Mutating an antibody Fv against a putative Helicobacter beta-galactosidase

The target is a putative beta-galactosidase from Helicobacter, possibly just one domain of it. All structures and binding effects described here are computed, and none has been tested experimentally.

Target sequence: MSILRRACQILAQVFPDAHFILDSNTIQNPGLFVIIEGVERLDIQSVRLPCSLYCAFLGVGNQLWENLDPILDFFHSNPSFLEGRFDFYKMSLQEVKEHLSLAHVQFSLRLFKE

Starting design: VH: QVQLVQSGGEVKKPGASVKVSCKASGYDISKYPMSWVRQAPGQGLEWMGWIYPILRRTKYAQKVQGRVSMTIDTHTSTANMELRSLRSDDTAVYYCAKDAVADPNGELDRGLDVWGQGTTVTVSS VL: DVVMTQSPLSLPVTLGQPASISCRSSQSLVDLLIGNLLSWFQQRPGQSPRRLIYKASNRASGVPDRFSGSGSGTDFTLKISRVEAEDVGVYYCMQSYNTPYTFGGGTKVEIK

Predicted structure:
Amino acid sequence: MSILRRACQILAQVFPDAHFILDSNTIQNPGLFVIIEGVERLDIQSVRLPCSLYCAFLGVGNQLWENLDPILDFFHSNPSFLEGRFDFYKMSLQEVKEHLSLAHVQFSLRLFKE
Amino acid sequence: QVQLVQSGGEVKKPGASVKVSCKASGYDISKYPMSWVRQAPGQGLEWMGWIYPILRRTKYAQKVQGRVSMTIDTHTSTANMELRSLRSDDTAVYYCAKDAVADPNGELDRGLDVWGQGTTVTVSS
Amino acid sequence: DVVMTQSPLSLPVTLGQPASISCRSSQSLVDLLIGNLLSWFQQRPGQSPRRLIYKASNRASGVPDRFSGSGSGTDFTLKISRVEAEDVGVYYCMQSYNTPYTFGGGTKVEIK
């Protein structure tokens, strides 16, 4: 299985309700969205895939934290899953349009070549 | 040889609670979402929600929001669904169903690929 | 929520003849990397559902080749090339593009 296919399988399994997209500007509705931003060689045996997770949601207050807390808890442990390592960089929040909020989680997925 | 085996049928009175268990074998229950689907007598299939063990998230259908709890016990490889404040229109067969991640060729997939045998819950006075 | 519309609701067929079932979704079911997130299920009398077709056109393991799926986007079809007695039951389409997962209303296949 190729590195990109392994990465997609890991991301699809960790975020099973996410949509894979190429450009965050296409986000118009609530949902979970994943972008694989690229592939970078770390050394002869490993690569890093910079990724973005977008959580778009309606509402305010407790609805925000109910959606985001499990995601942040996952990344705070710096987990490995299916031999992929998740490295959290940051989360930022913004309003895309009236009543639609967007959380952007920047992370990388590190994989060893086989 | 993925298999889901559910607990036996139950008869309950309105206002009671029911807990349906689903024991998984042949795969790691902690790595896949588990959905619950119900079917009232003579009716179609209705998705009730799922539990996603990796992120420890649950999502529930609006009709049952506030009355349902879904959990997974990874030690016993068992999923549980509890439905509270039962009403007569909760009479149904309740199924657990595993979500897919990959097809037999290793390509991505998503959907309910393995189902339990069903558990009949009857709510009557 | 994605609305799944299935037709016909009842499908009496002559043994050995073809059958065709239609399913339409209220929005596209295409994911960039996975493809069409549409499944077909068979529920024989007294049994749990069984997945026949995944990703619109792929037969699940152990499903006879008389079953085929086609379509893309919003319009999907399940075909049985030669109906056998064991094919009696209710057939459902389901989308897994968005939660909640939603099913069509079902098509009851009977031998006439």
């Amino acid at each position: 299985m190729s590195i990109l296919r392994r990465a997609c399988q890991i991301l699809a399994q960790v975020f099973p309700d996410a949509h894979f997209i190429l450009d965050s500007n296409t986000i118009q509705n609530p949902g979970l969205f994943v972008i694989i931003e690229g592939v970078e060689r770390l050394d002869i045996q490993s690569v890093r895939l910079p990724c973005s997770l977008y959580c778009a949601f309606l509402g305010v207050g407790n609805q925000l934290w109910e959606n985001l807390d499990p995601i942040l808890d996952f990344f705070h442990s710096n987990p490995s899953f299916l031999e992929g390592r998740f490295d959290f960089y940051k989360m930022s929040l913004q309003e895309v349009k009236e009543h639609l909020s967007l959380a952007h989680v920047q992370f990388s997925l590190r994989l060893f070549k086989e | 040889q993925v298999q889901l085996v559910q607990s036996g049928g139950e008869v309950k009175k309105p206002g009671a609670s029911v807990k349906v268990s689903c024991k998984a074998s042949g795969y790691d229950i902690s790595k896949y979402p588990m959905s619950w689907v119900r079917q009232a007598p003579g009716q179609g299939l209705e998705w009730m929600g799922w539990i996603y063990p990796i992120l420890r998230r649950t999502k529930y259908a609006q009709k049952v929001q506030g009355r349902v709890s879904m959990t997974i016990d990874t030690h016993t490889s068992t999923a549980n669904m509890e439905l509270r404040s039962l009403r007569s229109d909760d009479t149904a067969v309740y199924y657990c169903a595993k979500d897919a991640v990959a097809d037999p060729n290793g390509e991505l997939d998503r959907g309910l690929d393995v189902w339990g045998q069903g558990t009949t819950v009857t709510v009557s006075s | 929520d994605v609305v799944m519309t299935q037709s016909p609701l009842s499908l009496p067929v002559t043994l050995g003849q073809p059958a065709s079932i239609s399913c339409r979704s209220s929005q596209s079911l295409v994911d960039l990397l996975i493809g069409n997130l549409l499944s077909w299920f068979q529920q024989r009398p007294g049994q749990s559902p069984r997945r026949l077709i995944y990703k619109a056109s792929n037969r699940a393991s152990g499903v006879p080749d008389r079953f085929s799926g086609s379509g893309s986007g919003t319009d999907f079809t399940l075909k049985i090339s030669r109906v056998e007695a064991e094919d009696v039951g209710v057939y459902y389409c389901m989308q897994s593009y968005n939660t909640p997962y939603t099913f069509g209303g079902g098509t009851k296949v009977e031998i006439k």

Numbering runs sequentially along each chain. Antibody residues are marked HC (heavy chain) or LC (light chain), and unmarked residues belong to the target.

The starting design sits over a target helix carrying Arg5, Cys8, Gln9 and Gln13, and over the following loop, from Phe15 to Leu22. CDR-H1 and CDR-H2 cover Gln13 through Asp17 and reach Phe74 and Phe81. CDR-H3 lies along the helix and hydrogen bonds to the loop's backbone, while the LC meets His19 through Leu22. This design is the current lead until another improves on it.

1. HC L55E replaces a CDR-H2 leucine that rests against Phe15 and Phe74. What follows for predicted binding is no net effect. The glutamate keeps Phe74 but loses Phe15, and HC Ile54 loses Val14. The site may be exposed enough to accommodate a charge, and the mutation is not kept.

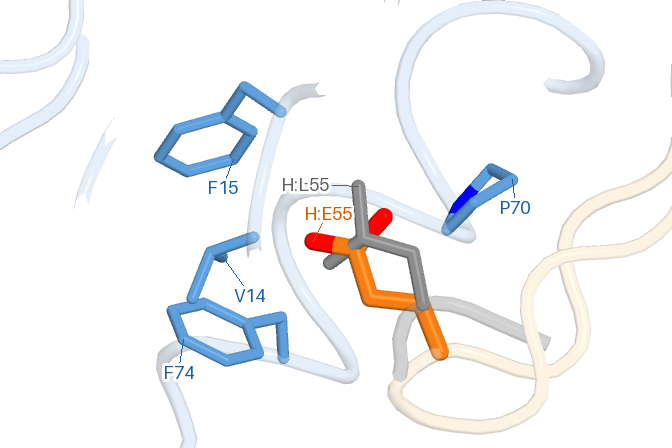
HC L55E near target Val14, Phe15 and Phe74, with the old side chain in gray, the new one in orange and target residues in blue. The close-ups each come from a single predicted structure, whose polar contacts are dashed; the text goes by what most predictions agree on, which may be fewer bonds.

2. HC V101N changes a CDR-H3 valine that touches Gln13. In the model, it seems inconsequential for binding. Asparagine touches Gln13 too, though HC Lys31 slips off Phe81. The added amide finds no hydrogen bond to the target, which may be why it offers no advantage. Valine stays.

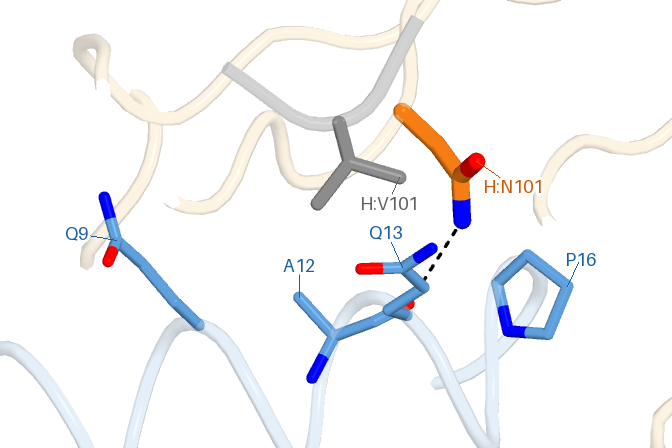
HC V101N beside target Gln9, Ala12, Gln13 and Pro16.

3. HC P33A removes a CDR-H1 proline that lies against Pro16. Applied to the current lead, it is predicted to be binding-neutral. Alanine makes no lasting contact with the target, suggesting that the proline's contact is worth little by itself. The lead is unchanged.

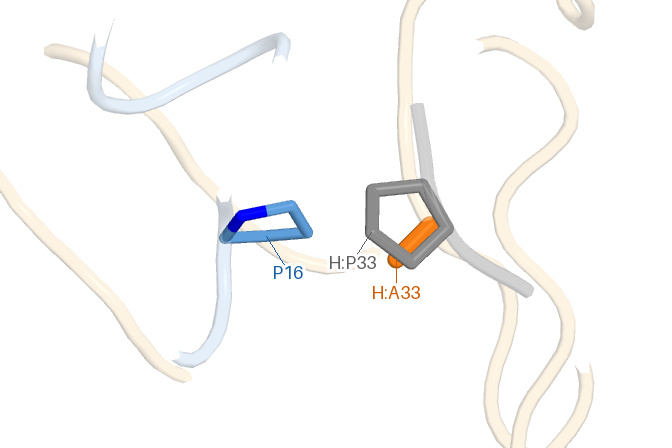
HC P33A opposite target Pro16.

4. LC D31E lengthens a CDR-L1 aspartate that hydrogen bonds to the backbone of Phe20. This design is predicted to bind the target more tightly. Glutamate preserves that bond, and it also leans against His19 and hydrogen bonds to it. The extra methylene probably gives the acid enough reach to engage both residues. The mutation is carried forward in the new lead.

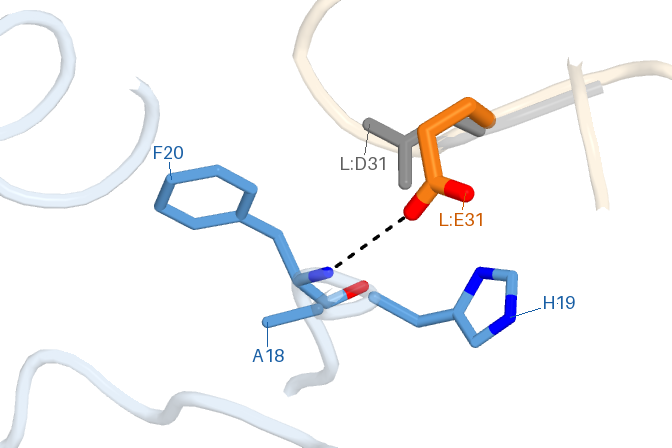
LC D31E with target Ala18, His19 and Phe20.

5. HC R110K swaps out a CDR-H3 arginine that hydrogen bonds to the backbone at Pro16 and Ala18. The computed outcome is no real change in binding. Lysine holds Pro16 but lets go of Ala18. Its compact amine spans less than arginine's guanidinium, yet the remaining bond appears sufficient. Arginine is retained.

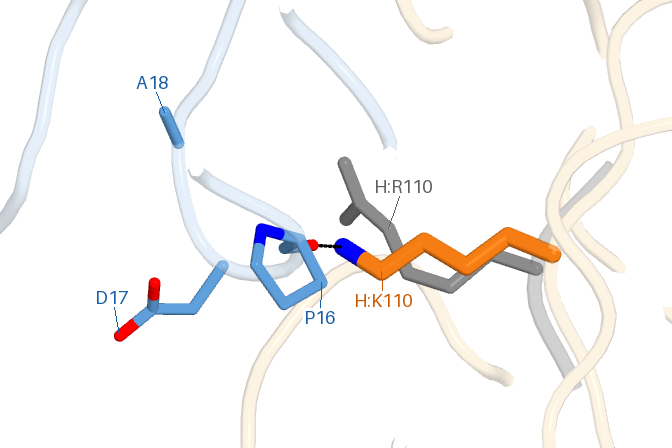
HC R110K next to target Pro16, Asp17 and Ala18.

6. HC R57K alters a CDR-H2 arginine that, in the current lead, forms a salt bridge with Asp17. No net effect on binding is predicted. Lysine only grazes Asp17, while HC Tyr52 leaves Gln13 to hydrogen bond with Asp17 and HC Ile54 picks up Gln13. This rearrangement may make up for the lost bridge. The lead stays as it is.

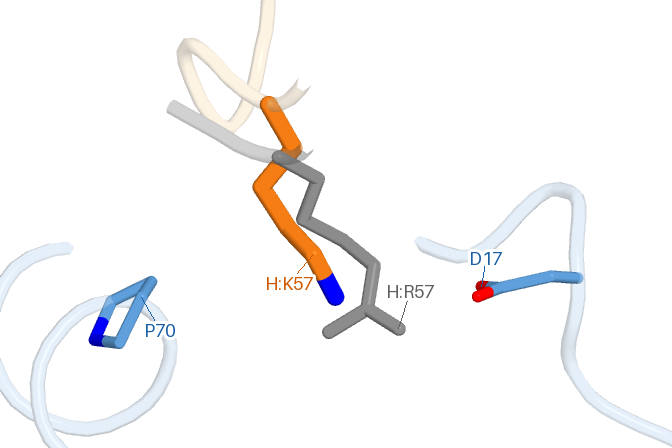
HC R57K near target Asp17 and Pro70.

7. HC L108M changes a CDR-H3 leucine that in the current lead meets Cys8, Gln9 and Ala12 on the helix. Placed in that lead, it appears to make no difference to modeled binding. Methionine keeps Cys8 and exchanges the other contacts for Phe20. The flexible chain seems to trade one patch for another of similar value, and it is not adopted.

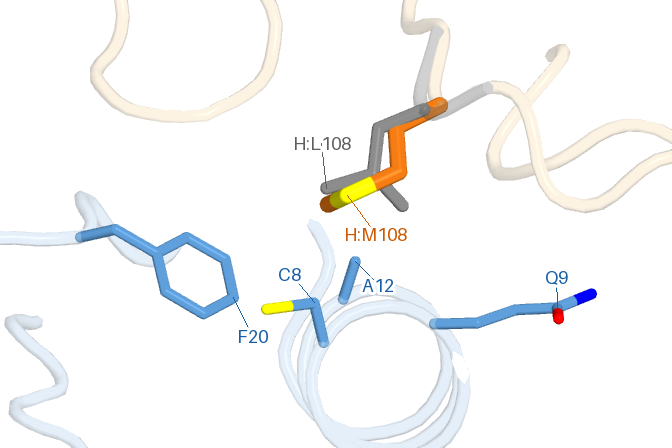
HC L108M among target Cys8, Gln9, Ala12 and Phe20.

8. HC E107K reverses the charge of a CDR-H3 glutamate that forms a salt bridge with Arg5. Applied to the current lead, it is expected to be neutral for binding. The bridge disappears, and lysine scarcely reaches Arg5. Exposed salt bridges often contribute little because water competes for both partners, which could be the case here. Glutamate remains.

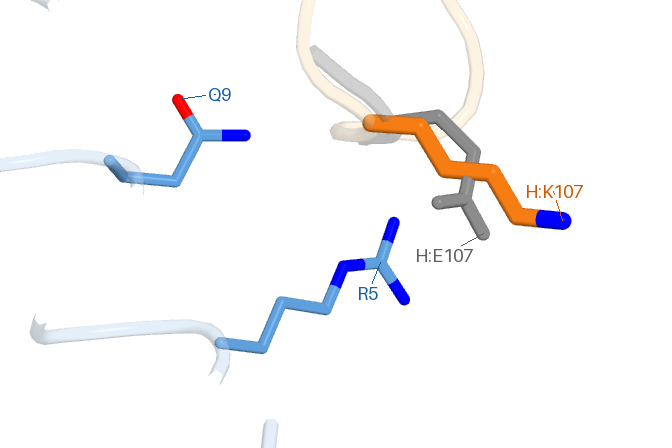
HC E107K near target Arg5 and Gln9.

9. LC Y97S shrinks a CDR-L3 tyrosine that lies against His19. The design is predicted to bind much like the current lead. Serine makes only glancing contact with His19, and LC Glu31 loses its bond to the Phe20 backbone. The contacts do not explain why these losses cost so little. Tyrosine is kept.

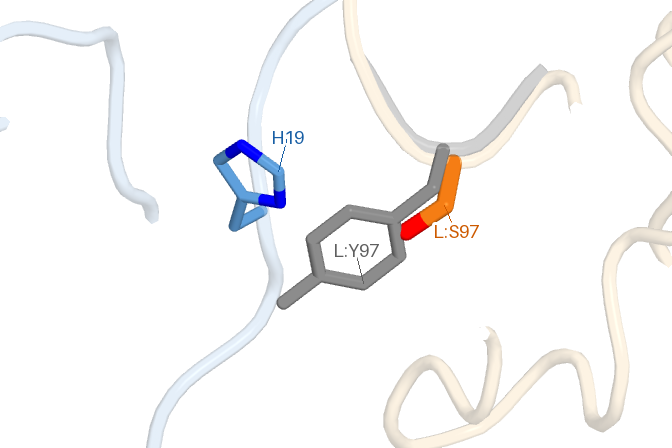
LC Y97S beside target His19.

10. HC I54N puts a polar amide in place of a CDR-H2 isoleucine that touches Phe74 and Phe81 in the current lead. The modeled outcome is essentially unchanged binding. Asparagine merely brushes Val14 and Phe74, so close hydrophobic contact at this position seems dispensable. The mutation is set aside.

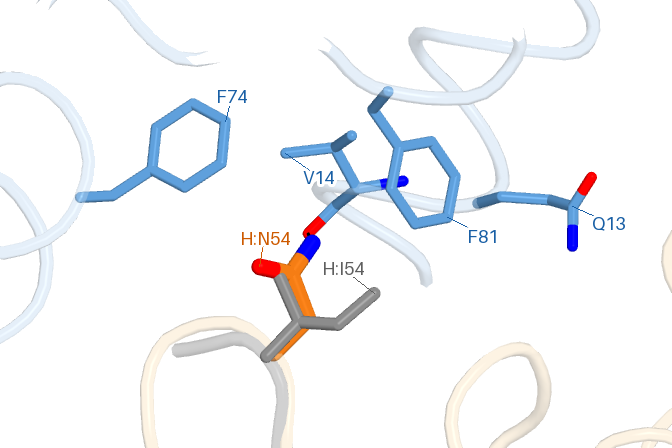
HC I54N with target Gln13, Val14, Phe74 and Phe81.

11. LC L32R introduces a charge where a CDR-L1 leucine covers Phe20, Ile21 and Leu22. What follows in the prediction is neither gain nor loss. Arginine still meets Phe20 and Leu22, but not Ile21. Its long aliphatic stem can plausibly stand in for leucine while the charged tip stays in water. The lead keeps leucine.

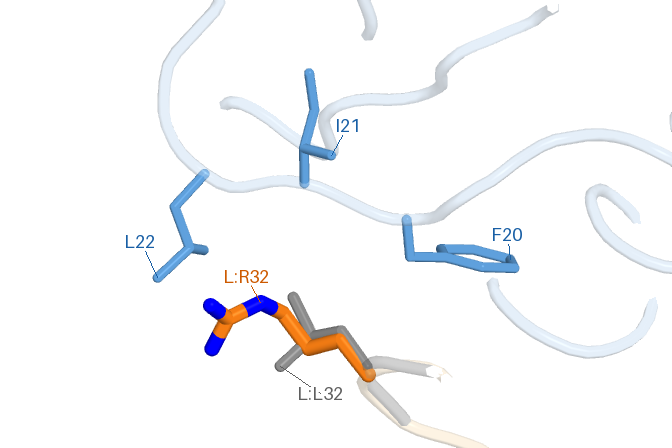
LC L32R against target Phe20, Ile21 and Leu22.

12. HC Y52I replaces a CDR-H2 tyrosine that hydrogen bonds to the Gln13 backbone and contacts Gln13, Val14 and Pro16. Placed in the current lead, it seems favorable to predicted binding. Isoleucine itself touches only Pro16, but HC Lys31 now reaches Leu82, HC Ile54 reaches Gln13 and HC Arg57 reaches Pro70. Removing the bulky ring may let the neighboring residues settle closer, outweighing the lost hydrogen bond. This design, which also carries LC D31E, becomes the current lead.

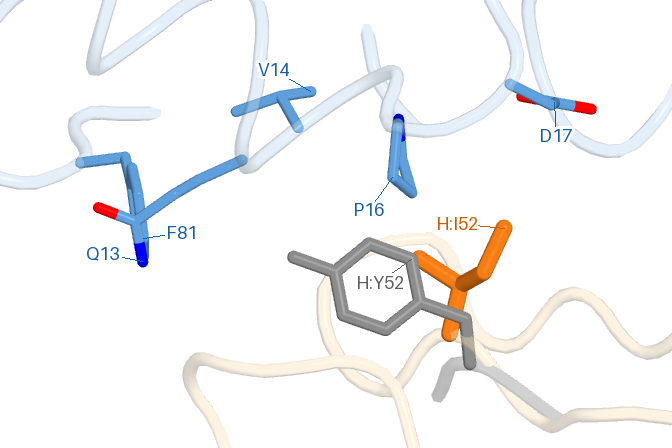
HC Y52I with target Gln13, Val14, Pro16, Asp17 and Phe81.

13. HC K31L changes a CDR-H1 lysine whose backbone hydrogen bonds to Gln13 and which touches Phe81 and Leu82. Applied to the current lead, it is computed to be binding-neutral. Leucine keeps the backbone bond and Phe81 but loses Leu82. A more hydrophobic side chain apparently adds nothing here, and lysine stays.

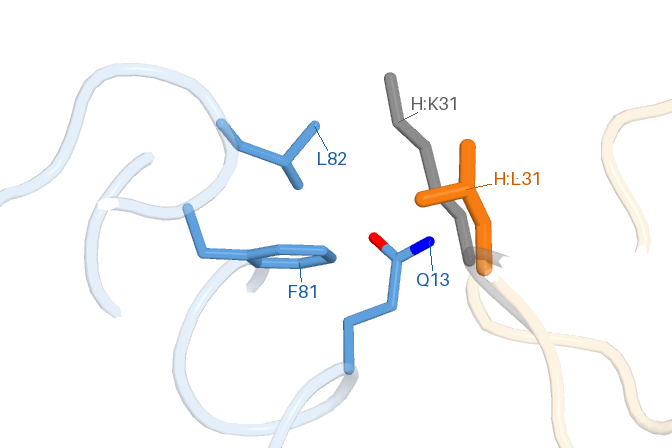
HC K31L near target Gln13, Phe81 and Leu82.

14. LC N98D turns a CDR-L3 asparagine that hydrogen bonds to His19 into an acid. The design is expected to hold the target about as tightly as the current lead. Aspartate has nearly the same shape and makes the same bond, so the charge seems to matter little. Asparagine is retained.

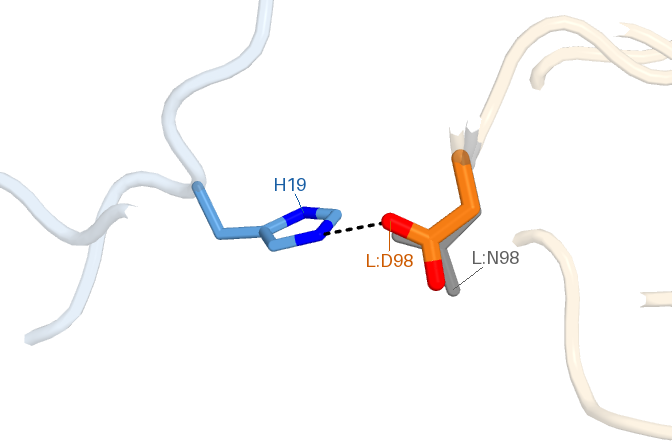
LC N98D facing target His19.

15. HC I54T substitutes threonine for the CDR-H2 isoleucine, which now contacts Gln13, Val14 and Phe81. The predicted outcome is no appreciable change in binding. Threonine still touches Val14 and Phe81, and it hydrogen bonds to the backbone at Gln13 and Val14. These bonds may only repay the cost of taking water away from the polar groups. Isoleucine remains.

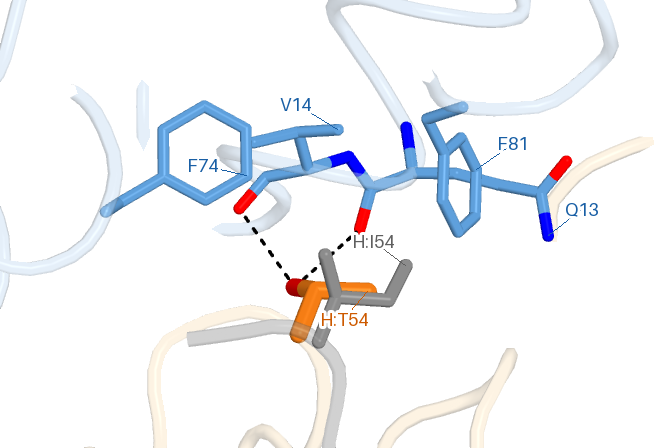
HC I54T with target Gln13, Val14, Phe74 and Phe81.

16. HC K31V puts a short, branched residue in place of the lysine that meets Gln13, Phe81 and Leu82. No net effect follows for modeled binding. Like leucine, valine keeps the backbone bond to Gln13 and the Phe81 contact while losing Leu82, suggesting that Leu82 contributes little. The lead is unchanged.

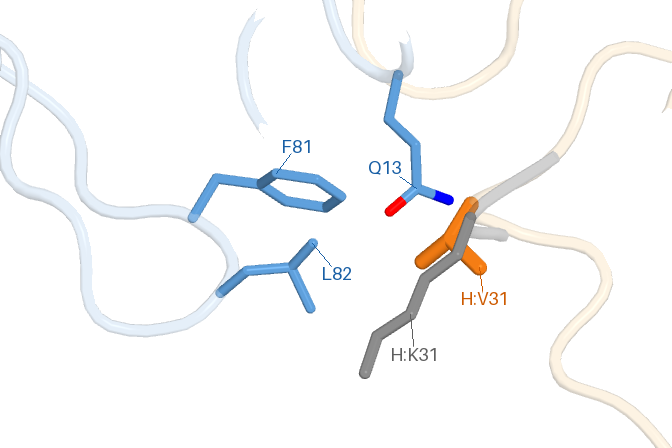
HC K31V beside target Gln13, Phe81 and Leu82.

17. HC K31N places a small polar residue at the same site, where lysine engages Gln13, Phe81 and Leu82. It appears inconsequential for predicted binding. The Gln13 bond and Phe81 contact persist, while the Leu82 contact and the bond from HC Arg110 to Ala18 are lost. The position probably tolerates such varied side chains because its hydrogen bond comes from the backbone. Lysine is kept.

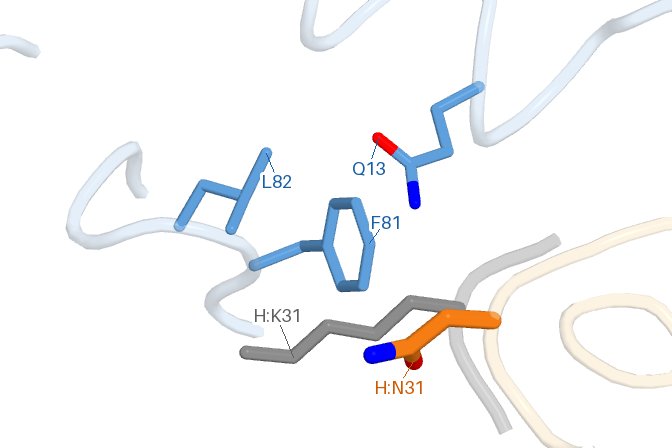
HC K31N with target Gln13, Phe81 and Leu82.

The best design overall is design 12, combining LC D31E and HC Y52I. It is predicted to bind far better than the starting design, although its modeled interface is only moderately confident.

Final design: VH: QVQLVQSGGEVKKPGASVKVSCKASGYDISKYPMSWVRQAPGQGLEWMGWIIPILRRTKYAQKVQGRVSMTIDTHTSTANMELRSLRSDDTAVYYCAKDAVADPNGELDRGLDVWGQGTTVTVSS VL: DVVMTQSPLSLPVTLGQPASISCRSSQSLVELLIGNLLSWFQQRPGQSPRRLIYKASNRASGVPDRFSGSGSGTDFTLKISRVEAEDVGVYYCMQSYNTPYTFGGGTKVEIK

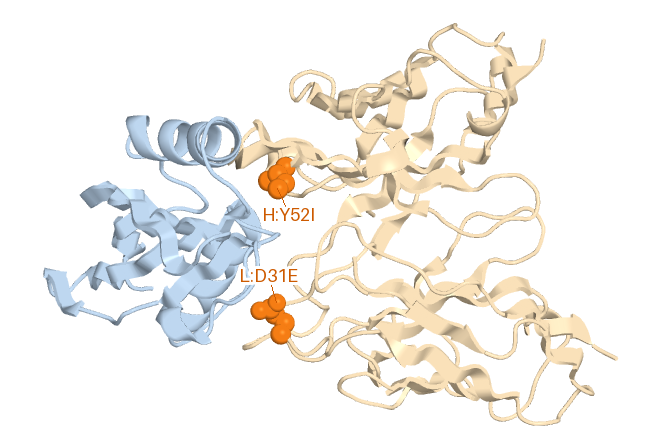
The whole final complex, with the target in pale blue, the antibody in pale orange and the side chains that differ from the start as orange spheres.

For this target, the predictions favor a binder centered on the stretch from Gln13 to Phe20. At LC position 31, they favor an acid long enough to engage both His19 and the Phe20 backbone, so glutamate over aspartate. At HC position 52, they favor a compact hydrophobic side chain against Pro16, so isoleucine over tyrosine.

Around these positions, the modeled interface uses HC Trp50 against Pro16 and Asp17, a basic residue at HC 110 for the loop's backbone, and a hydrogen bonding partner for His19 at LC 98. Side chains with aliphatic bulk suit HC 108 and LC 32. HC 31, 54, 55 and 101 accept both polar and nonpolar residues. The salt bridges to Arg5 and Asp17 each look dispensable, though these changes were tried only singly.

No mutation tried is predicted to weaken binding clearly, so the main things to avoid are a return to the short acid at LC 31 or the bulky ring at HC 52. The predictions also discourage judging a side chain by its own contacts alone: the new bonds at HC 54 bring no computed gain, whereas the smaller residue at HC 52 touches less and is predicted to bind better.